# Design review: a nanobody against a SnoaL-like protein

The target was a SnoaL-like domain-containing protein from Gammaproteobacteria. The site was a mostly helical surface near its N-terminus, bordered by a loop and strand from later in the chain.

Target sequence: MQNIKQTVIAALKTLITDPLHEESKIAVFFSADYQQRVDGKLLDYNGFIRHMETLKLYTKRMSISLKSIVAENDTVFTHHSVNVEKKQGEKSEFEVFARFTVSSGKIIRCEELTRMINGLPGDSDLGSRR

Starting nanobody: EVQLVESGGGLVQPGRSLTLSCAASGFTKGFALMGWYRQAPGKQRELVAAIFLENRAYADSVKGRFTISRDNAKNSIYLQMNSLRPEDTALYYCAAGNLYNQSEQYWGQGTQVTVSS

Structure prediction before any mutation:
């Protein structure tokens, strides 16, 4: 129970704060069978890897603020915010509610809703942009 | 003061084995993600292996040959390197990140591994 919370926390901080896209780090936390749904858009593991690579190409840095995390059985729910600074200097902030499913110590599924709190109208889809 | 100290590097012939060790000190509770990086001359530093709780991951170039492990009682991680190749020649660094403070990434001084006939 406690380990699955720590896994999700470590996964989020690694994905968000590491400026380099390194698939080997993602593989520490995410199963090769991983599937996600972000604002209705579906990705499998390979799609997720490509999304993160694209996101890192356009961003200078990102940070995460974890507001709440709870776990029940194999499920972890988070409420967190993400601050994004693009390479051109524009900044945005997103509020995220996410449901993670953990199996055999790795994340196999994420279902996520996001909302831009601050930022440019054209950036409202950064969390799901292909 | 957080310190990471690597050891176990050296000169070996192709096909032989080495074990690298990294001892960590000065850490508080909550320190969980650790790994090994390497940097060959003229190349970018790359992640070789990482460990978090019971989870392990490896770069494709070392899968099946290298094994990362951790001894929590000694606050240490290890890299068992088997079937070494000349392209494994690099300075190997231990790295550790803090789960609760994203600015806390710590590096050792590095230990040289040279694979040559």
């Amino acid at each position: 129970m406690q380990n699955i919370k720590q896994t999700v926390i470590a996964a989020l901080k690694t994905l968000i704060t590491d400026p380099l896209h390194e698939e080997s780090k993602i593989a520490v936390f995410f199963s090769a069978d991983y599937q996600q749904r972000v604002d209705g858009k579906l990705l499998d593991y390979n799609g997720f890897i490509r999304h993160m690579e694209t996101l890192k190409l356009y961003t200078k840095r990102m940070s995460i603020s974890l507001k709440s995390i709870v776990a029940e059985n194999d499920t972890v729910f988070t409420h967190h915010s993400v601050n994004v600074e693009k390479k051109q200097g524009e900044k945005s902030e997103f509020e995220v509610f996410a449901r993670f499913t953990v199996s055999s110590g790795k994340i196999i599924r994420c279902e996520e809703l996001t909302r831009m709190i601050n930022g440019l109208p054209g950036d409202s889809d950064l969390g799901s942009r292909r | 003061e957080v310190q990471l100290v690597e050891s176990g590097g050296g000169l070996v012939q192709p096909g032989r084995s080495l074990t690298l060790s990294c001892a960590a000190s000065g850490f508080t509770k909550g320190f969980a993600l650790m790994g090994w990086y390497r940097q060959a001359p003229g190349k970018q530093r790359e992640l070789v292996a990482a460990i978090f709780l019971e989870n392990r991951a490896y770069a494709d170039s070392v899968k099946g040959r290298f094994t990362i492990s951790r001894d929590n009682a000694k606050n240490s991680i290890y890299l068992q390197m088997n079937s070494l190749r000349p392209e494994d020649t690099a300075l190997y660094y231990c790295a550790a990140g803090n789960l609760y403070n994203q600015s806390e990434q710590y590096w050792g001084q590095g230990t040289q591994v040279t694979v040559s006939s």

All structures and binding outcomes here were computed, not measured. Numbering is sequential along each chain and follows no antibody scheme.

In the starting model, the nanobody's CDR2 supplied much of the interface: F52 lay against target Q6, A10 and F29, L53 met target N3, and N55 and A57 flanked target V28. Binder L33 in CDR1 covered target V28 and F29, L99 in CDR3 met target A10, and framework Y37 hydrogen-bonded to target K25. Each mutant was built on, and compared with, the best nanobody so far, called the template.

## Mutant 1

The A50S, N55Q, R56Y variant fell far below the template in predicted binding. Binder N55 had hydrogen-bonded to the backbone of target V28 and G105, while A50 and R56 made only glancing contacts. The longer glutamine may have misplaced those bonds, but no reliable pose emerged to show it.

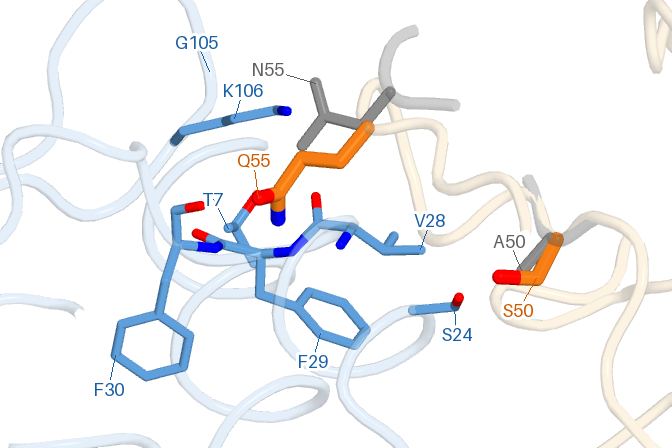
N55Q and A50S laid onto the earlier pose near target V28 and G105, with old side chains gray, new ones orange and target residues blue. In every panel, a dashed line is a polar contact in that particular model; some don't hold up in repeat predictions, and the text doesn't count them.

## Mutant 2

R56T, L99V and S103N were together predicted to enhance affinity, and entered the template. Binder R56 had only brushed target K106, whereas T56 formed a backbone hydrogen bond to it. Removing a positive charge beside that lysine may also have helped. Binder V99 kept the contact with target A10, position 103 made no lasting contact, and Y37 lost its bond to target K25.

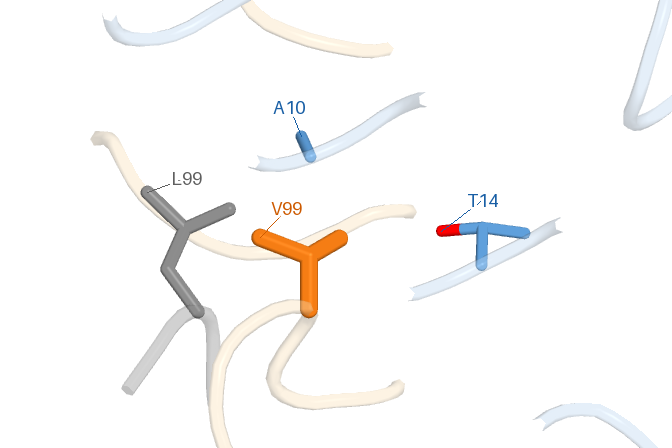
L99V beside target A10 and T14.

## Mutant 3

The model suggested that K29V, G30S, N55G and A57G improved recognition, and all four were kept. Binder positions 29 and 30 stayed off the target. The glycines gave up N55's hydrogen bonds and A57's packing against target A27 and V28, leaving only light contact. Lost contacts did not explain a gain, though glycine may have let CDR2 settle with less strain.

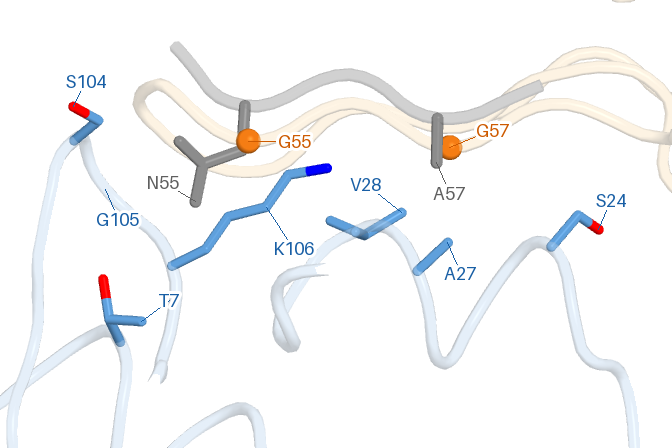
N55G and A57G near target A27, V28, G105 and K106.

## Mutant 4

With F31S, F52Y, G57E and V99M, computed binding underperformed the template. The nanobody took a different pose, in which Y52 merely grazed target L42, replacing F52's packing against target Q6, A10 and F29. Binder position 31 traded target Q6 for a backbone hydrogen bond to target Q35, and E57 and M99 found no steady partner. The added hydroxyl may have suited the partly nonpolar patch poorly, but it was not tested alone.

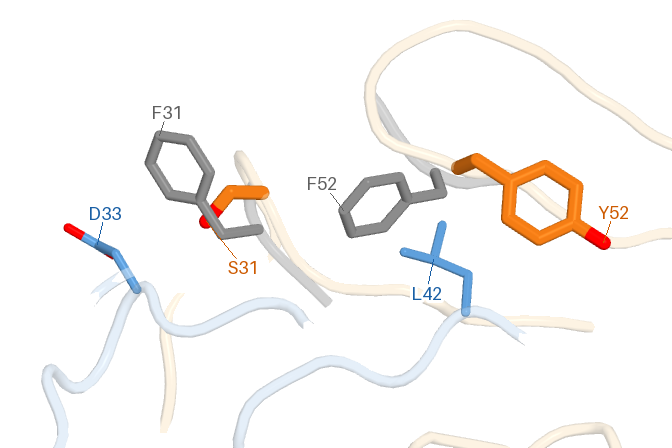
F52Y and F31S, with the old binder laid onto the new pose, near target D33 and L42.

## Mutant 5

The prediction classed F31H, A50V and G57L as strongly affinity-reducing. The model could not place this mutant with confidence. In the template, F31 had rested on target Q6, and both A50 and G57 had skimmed target V28, so enlarging the two small residues together may have crowded that valine.

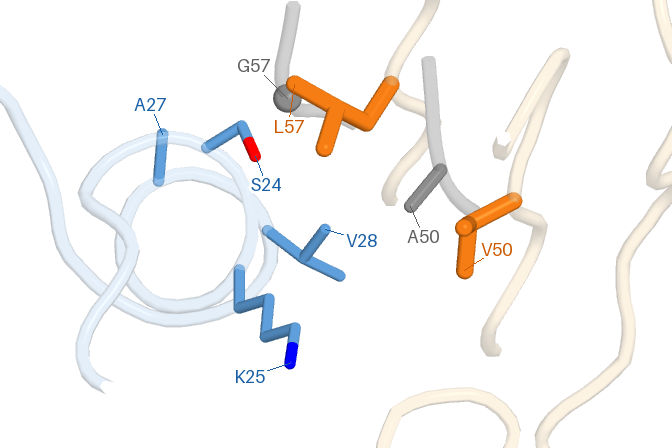
G57L and A50V near target S24, K25, A27 and V28.

## Mutant 6

According to the model, E54D, T56R, N98L and Q102D hindered recognition. The pose changed, and binder position 56 exchanged its backbone bond to target K106 for faint contacts around target E72 and F77. Binder D54 grazed target R99, while L98 and D102 grazed target L113. Restoring arginine near the target's lysine could have disfavored the original placement.

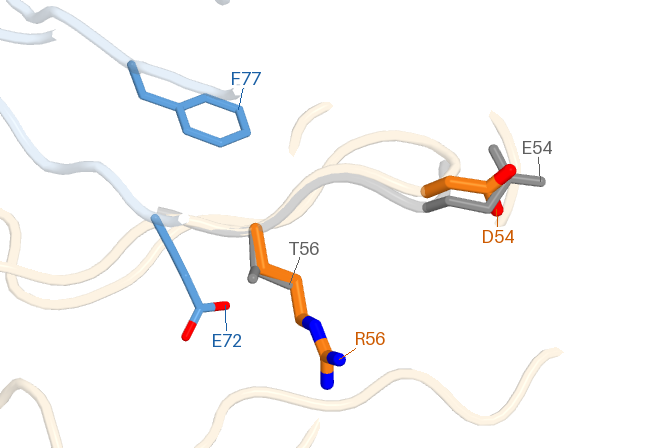
T56R and E54D, with the old binder laid onto the new pose, near target E72 and F77.

## Mutant 7

Predicted binding of the L33R, F52R, E54D variant lagged far behind the template, and no dependable pose was found. Binder L33 and F52 had both packed against target F29, with L33 also meeting target K25. Arginines there would probably have buried charge against an aromatic ring and beside a lysine.

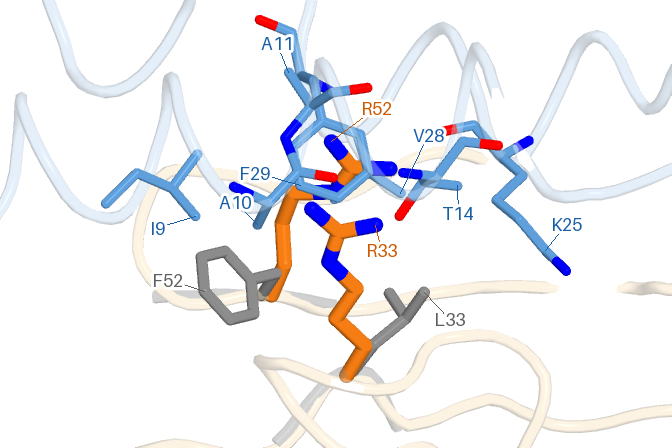
F52R and L33R laid onto the earlier pose near target A10, K25, V28 and F29.

## Mutant 8

G97T with Y100F was computed to be affinity-enhancing and became the template. Binder Y100 had hydrogen-bonded to target Q6 and leaned on target I9. F100 packed against both, suggesting that the ring mattered more than its hydroxyl. Binder position 97 remained without steady contact, although an effect on loop shape was possible, and N103 gained a hydrogen bond to target T17.

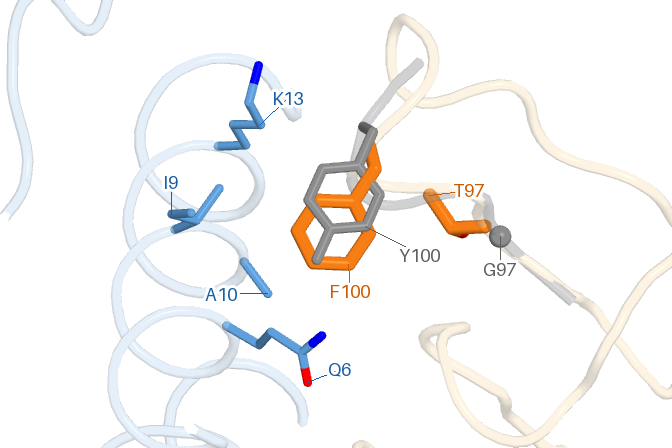
Y100F and G97T near target Q6, I9, A10 and K13.

## Mutant 9

The model indicated that L33Q, G55F, G57I and N103V severely impaired recognition, leaving no trustworthy pose. Binder L33 had covered target K25, V28 and F29, a surface probably better suited to leucine than to a polar amide. Valine's side chain could not reproduce N103's hydrogen bonds to target T17 and the K13 backbone, and replacing both glycines may have crowded CDR2.

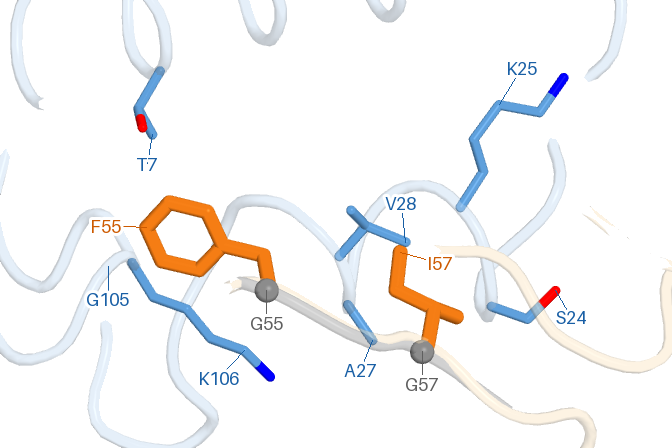
G55F and G57I laid onto the earlier pose near target A27, V28 and K106.

## Mutant 10

The L33I, G55V, V99Q, N103D variant greatly underperformed the template in modelled binding. In its altered pose, binder position 33 left target K25, V28 and F29 for A10 and K13, and V55 met target N3 and Q6. Binder Q99 shifted from target A10 to K13, with which D103 formed a salt bridge. The new charge pair apparently did not make up for the displaced packing and lost hydrogen bonds.

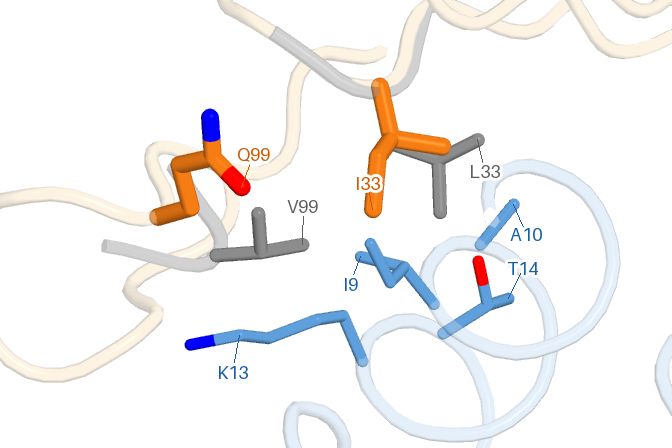
L33I and V99Q, with the old binder laid onto the new pose, near target A10 and K13.

## Mutant 11

I51F with A59S was predicted to reduce affinity sharply, and its placement was uncertain. Binder I51 and A59 had only skimmed target V28 and S24, respectively, so the contacts offered little explanation. Position 51 usually faces into the nanobody fold, where a phenyl ring might have distorted CDR2.

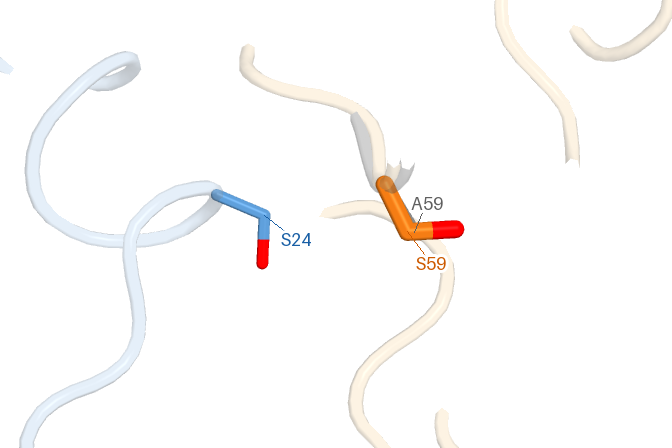
A59S laid onto the earlier pose beside target S24.

## Mutant 12

Modelling suggested that A50W, I51L, F52H and T56F greatly hindered recognition. No convincing complex emerged. Tryptophan may have been too large beside target V28, and histidine was a more polar partner than phenylalanine for target A10 and F29. A bulky residue at binder position 56 could also have disturbed the backbone bond to target K106.

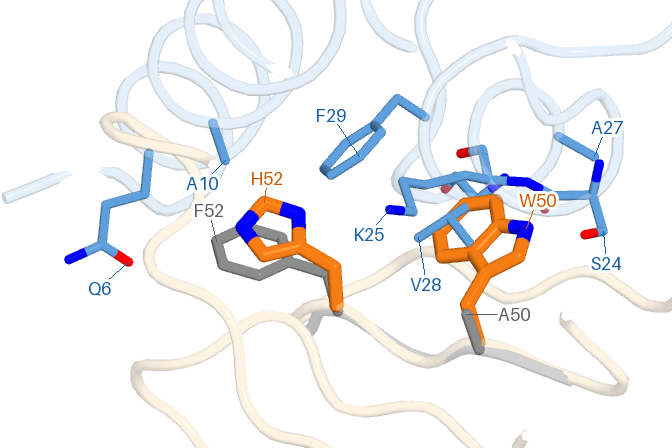
F52H and A50W laid onto the earlier pose near target Q6, A10, V28 and F29.

## Mutant 13

The L33W, T56A, Y58Q variant was expected to bind less well than the template. Its pose differed: W33 lay against target T14 and K25, without leucine's contacts to target V28 and F29. The backbone bond from binder position 56 moved from target K106 to Q2, while Q58 made backbone bonds to target V28 and K106. The large indole may have prompted this rearrangement.

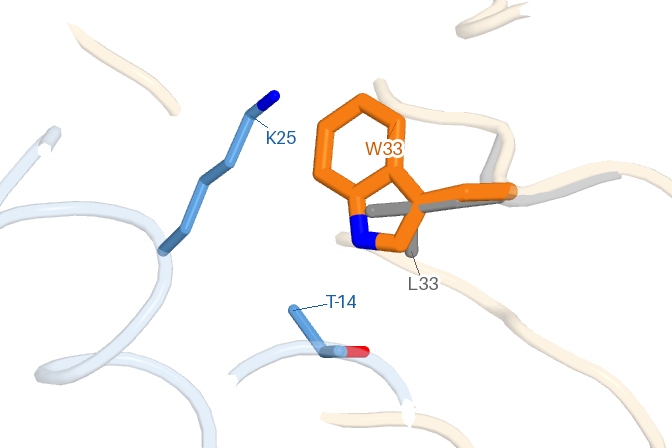
L33W, with the old binder laid onto the new pose, near target T14 and K25.

## Mutant 14

N98L, Q102D and E104K were classed as affinity-enhancing by the model and carried forward. None of these positions held a steady target contact before or after, but binder V99 gained a backbone hydrogen bond to target K13, hinting at an indirect adjustment of CDR3. N98L and Q102D had also appeared in mutant 6, which made E54D or T56R the likelier cause of that loss, although the templates differed.

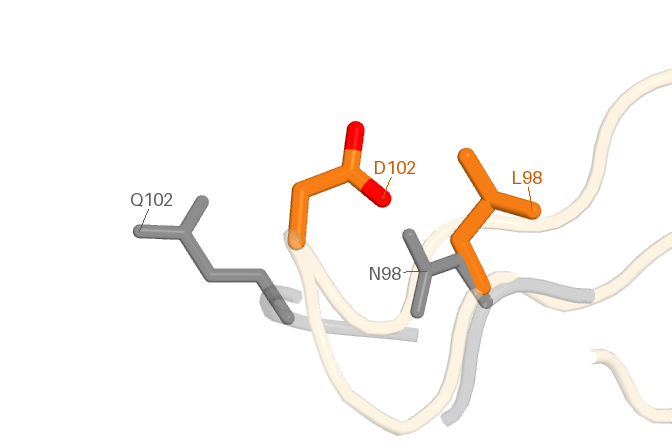
N98L and Q102D, with no target residue near enough to be drawn.

## Mutant 15

In the model, L53S, E54S and Y58T weakened recognition considerably. Binder S53 lost leucine's packing against target N3, and F31 lost its hold on target Q6. Binder positions 54 and 58 remained marginal contacts. Although L33 gained packing against target V28, this apparently did not offset the looser grip on the target's first helix.

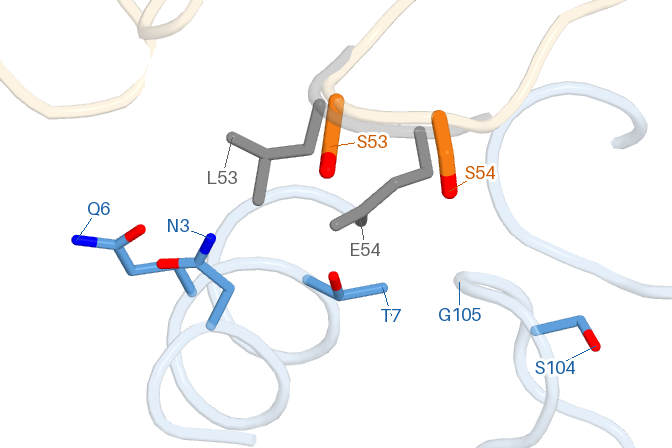
E54S and L53S near target N3, Q6, S104 and G105.

## Mutant 16

Computed binding of the L53T, T56D, N103K variant fell far short of the template, with no reliable pose. Binder N103 had hydrogen-bonded to target T17, and lysine may have overshot that partner while bringing positive charge near target K13. The other mutations put L53's packing against target N3 and T56's bond to target K106 at risk.

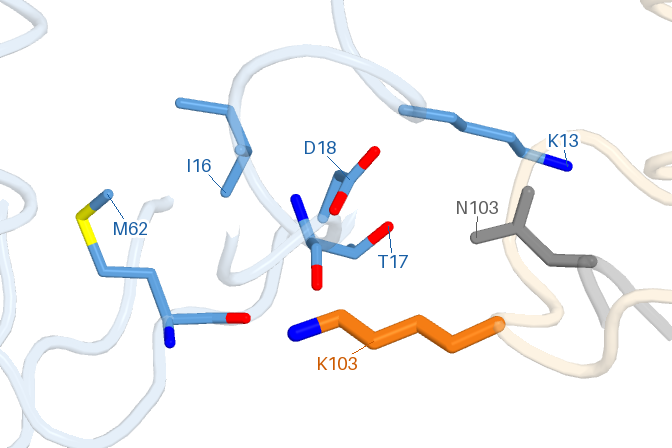
N103K laid onto the earlier pose near target K13, T17 and D18.

## Mutant 17

The prediction for L33V, I51R, G57D and F100W was a large loss of affinity, and the pose was unresolved. Valine may have been too short to replace binder L33 against target K25 and F29, and tryptophan too broad to replace F100 against target Q6 and I9. The other two mutations introduced charges near nonpolar target V28.

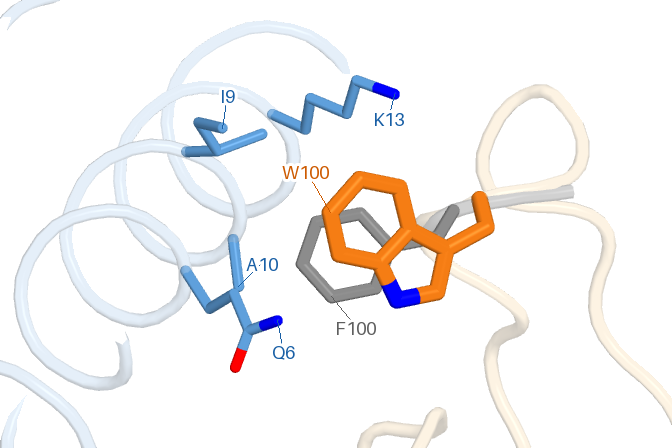
F100W laid onto the earlier pose near target Q6, I9, A10 and K13.

## The final design and the target's preferences

Mutant 14 was the best design overall, with a confidently modelled interface and far better predicted binding than the start. It combined the mutations of mutants 2, 3, 8 and 14.

Final nanobody: EVQLVESGGGLVQPGRSLTLSCAASGFTVSFALMGWYRQAPGKQRELVAAIFLEGTGYADSVKGRFTISRDNAKNSIYLQMNSLRPEDTALYYCAATLVFNDNKQYWGQGTQVTVSS

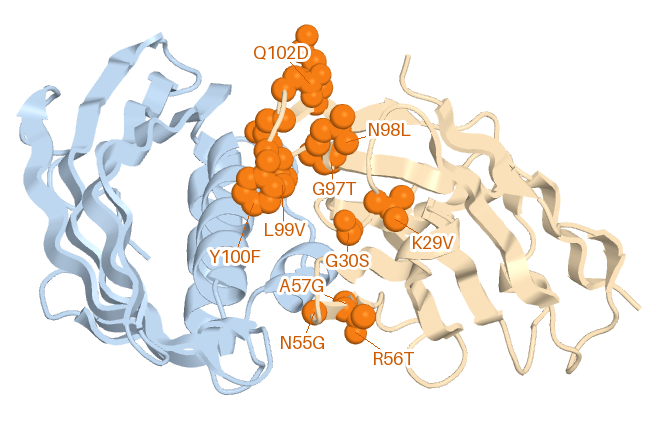
The whole final complex, with the target pale blue, the binder pale orange and side chains that differ from the start as orange spheres.

The predictions favored hydrophobic side chains spread across the target's helices. Binder F31, F52 and F100 surrounded target Q6, with F52 extending to target A10 and F29 and F100 to target I9. Among the aliphatic residues, binder L33 covered target K25 and F29, L53 met target N3, V99 met target A10, and framework L47 lay against target E22, S24 and K25.

Uncharged polar groups completed the interface. Binder Y37 and N103 hydrogen-bonded to target K25 and T17, respectively, and the backbones of binder T56 and V99 to target K106 and K13.

Because mutations always came in groups, preferences at single positions remained inferences. The predictions disfavored mutants that replaced binder L33 or F52, put small polar residues at 53, or exchanged N103 for a charged or nonpolar residue. Around target V28, they favored keeping the binder small, with alanine at 50 and glycine at 55 and 57, and avoiding added bulk or charge.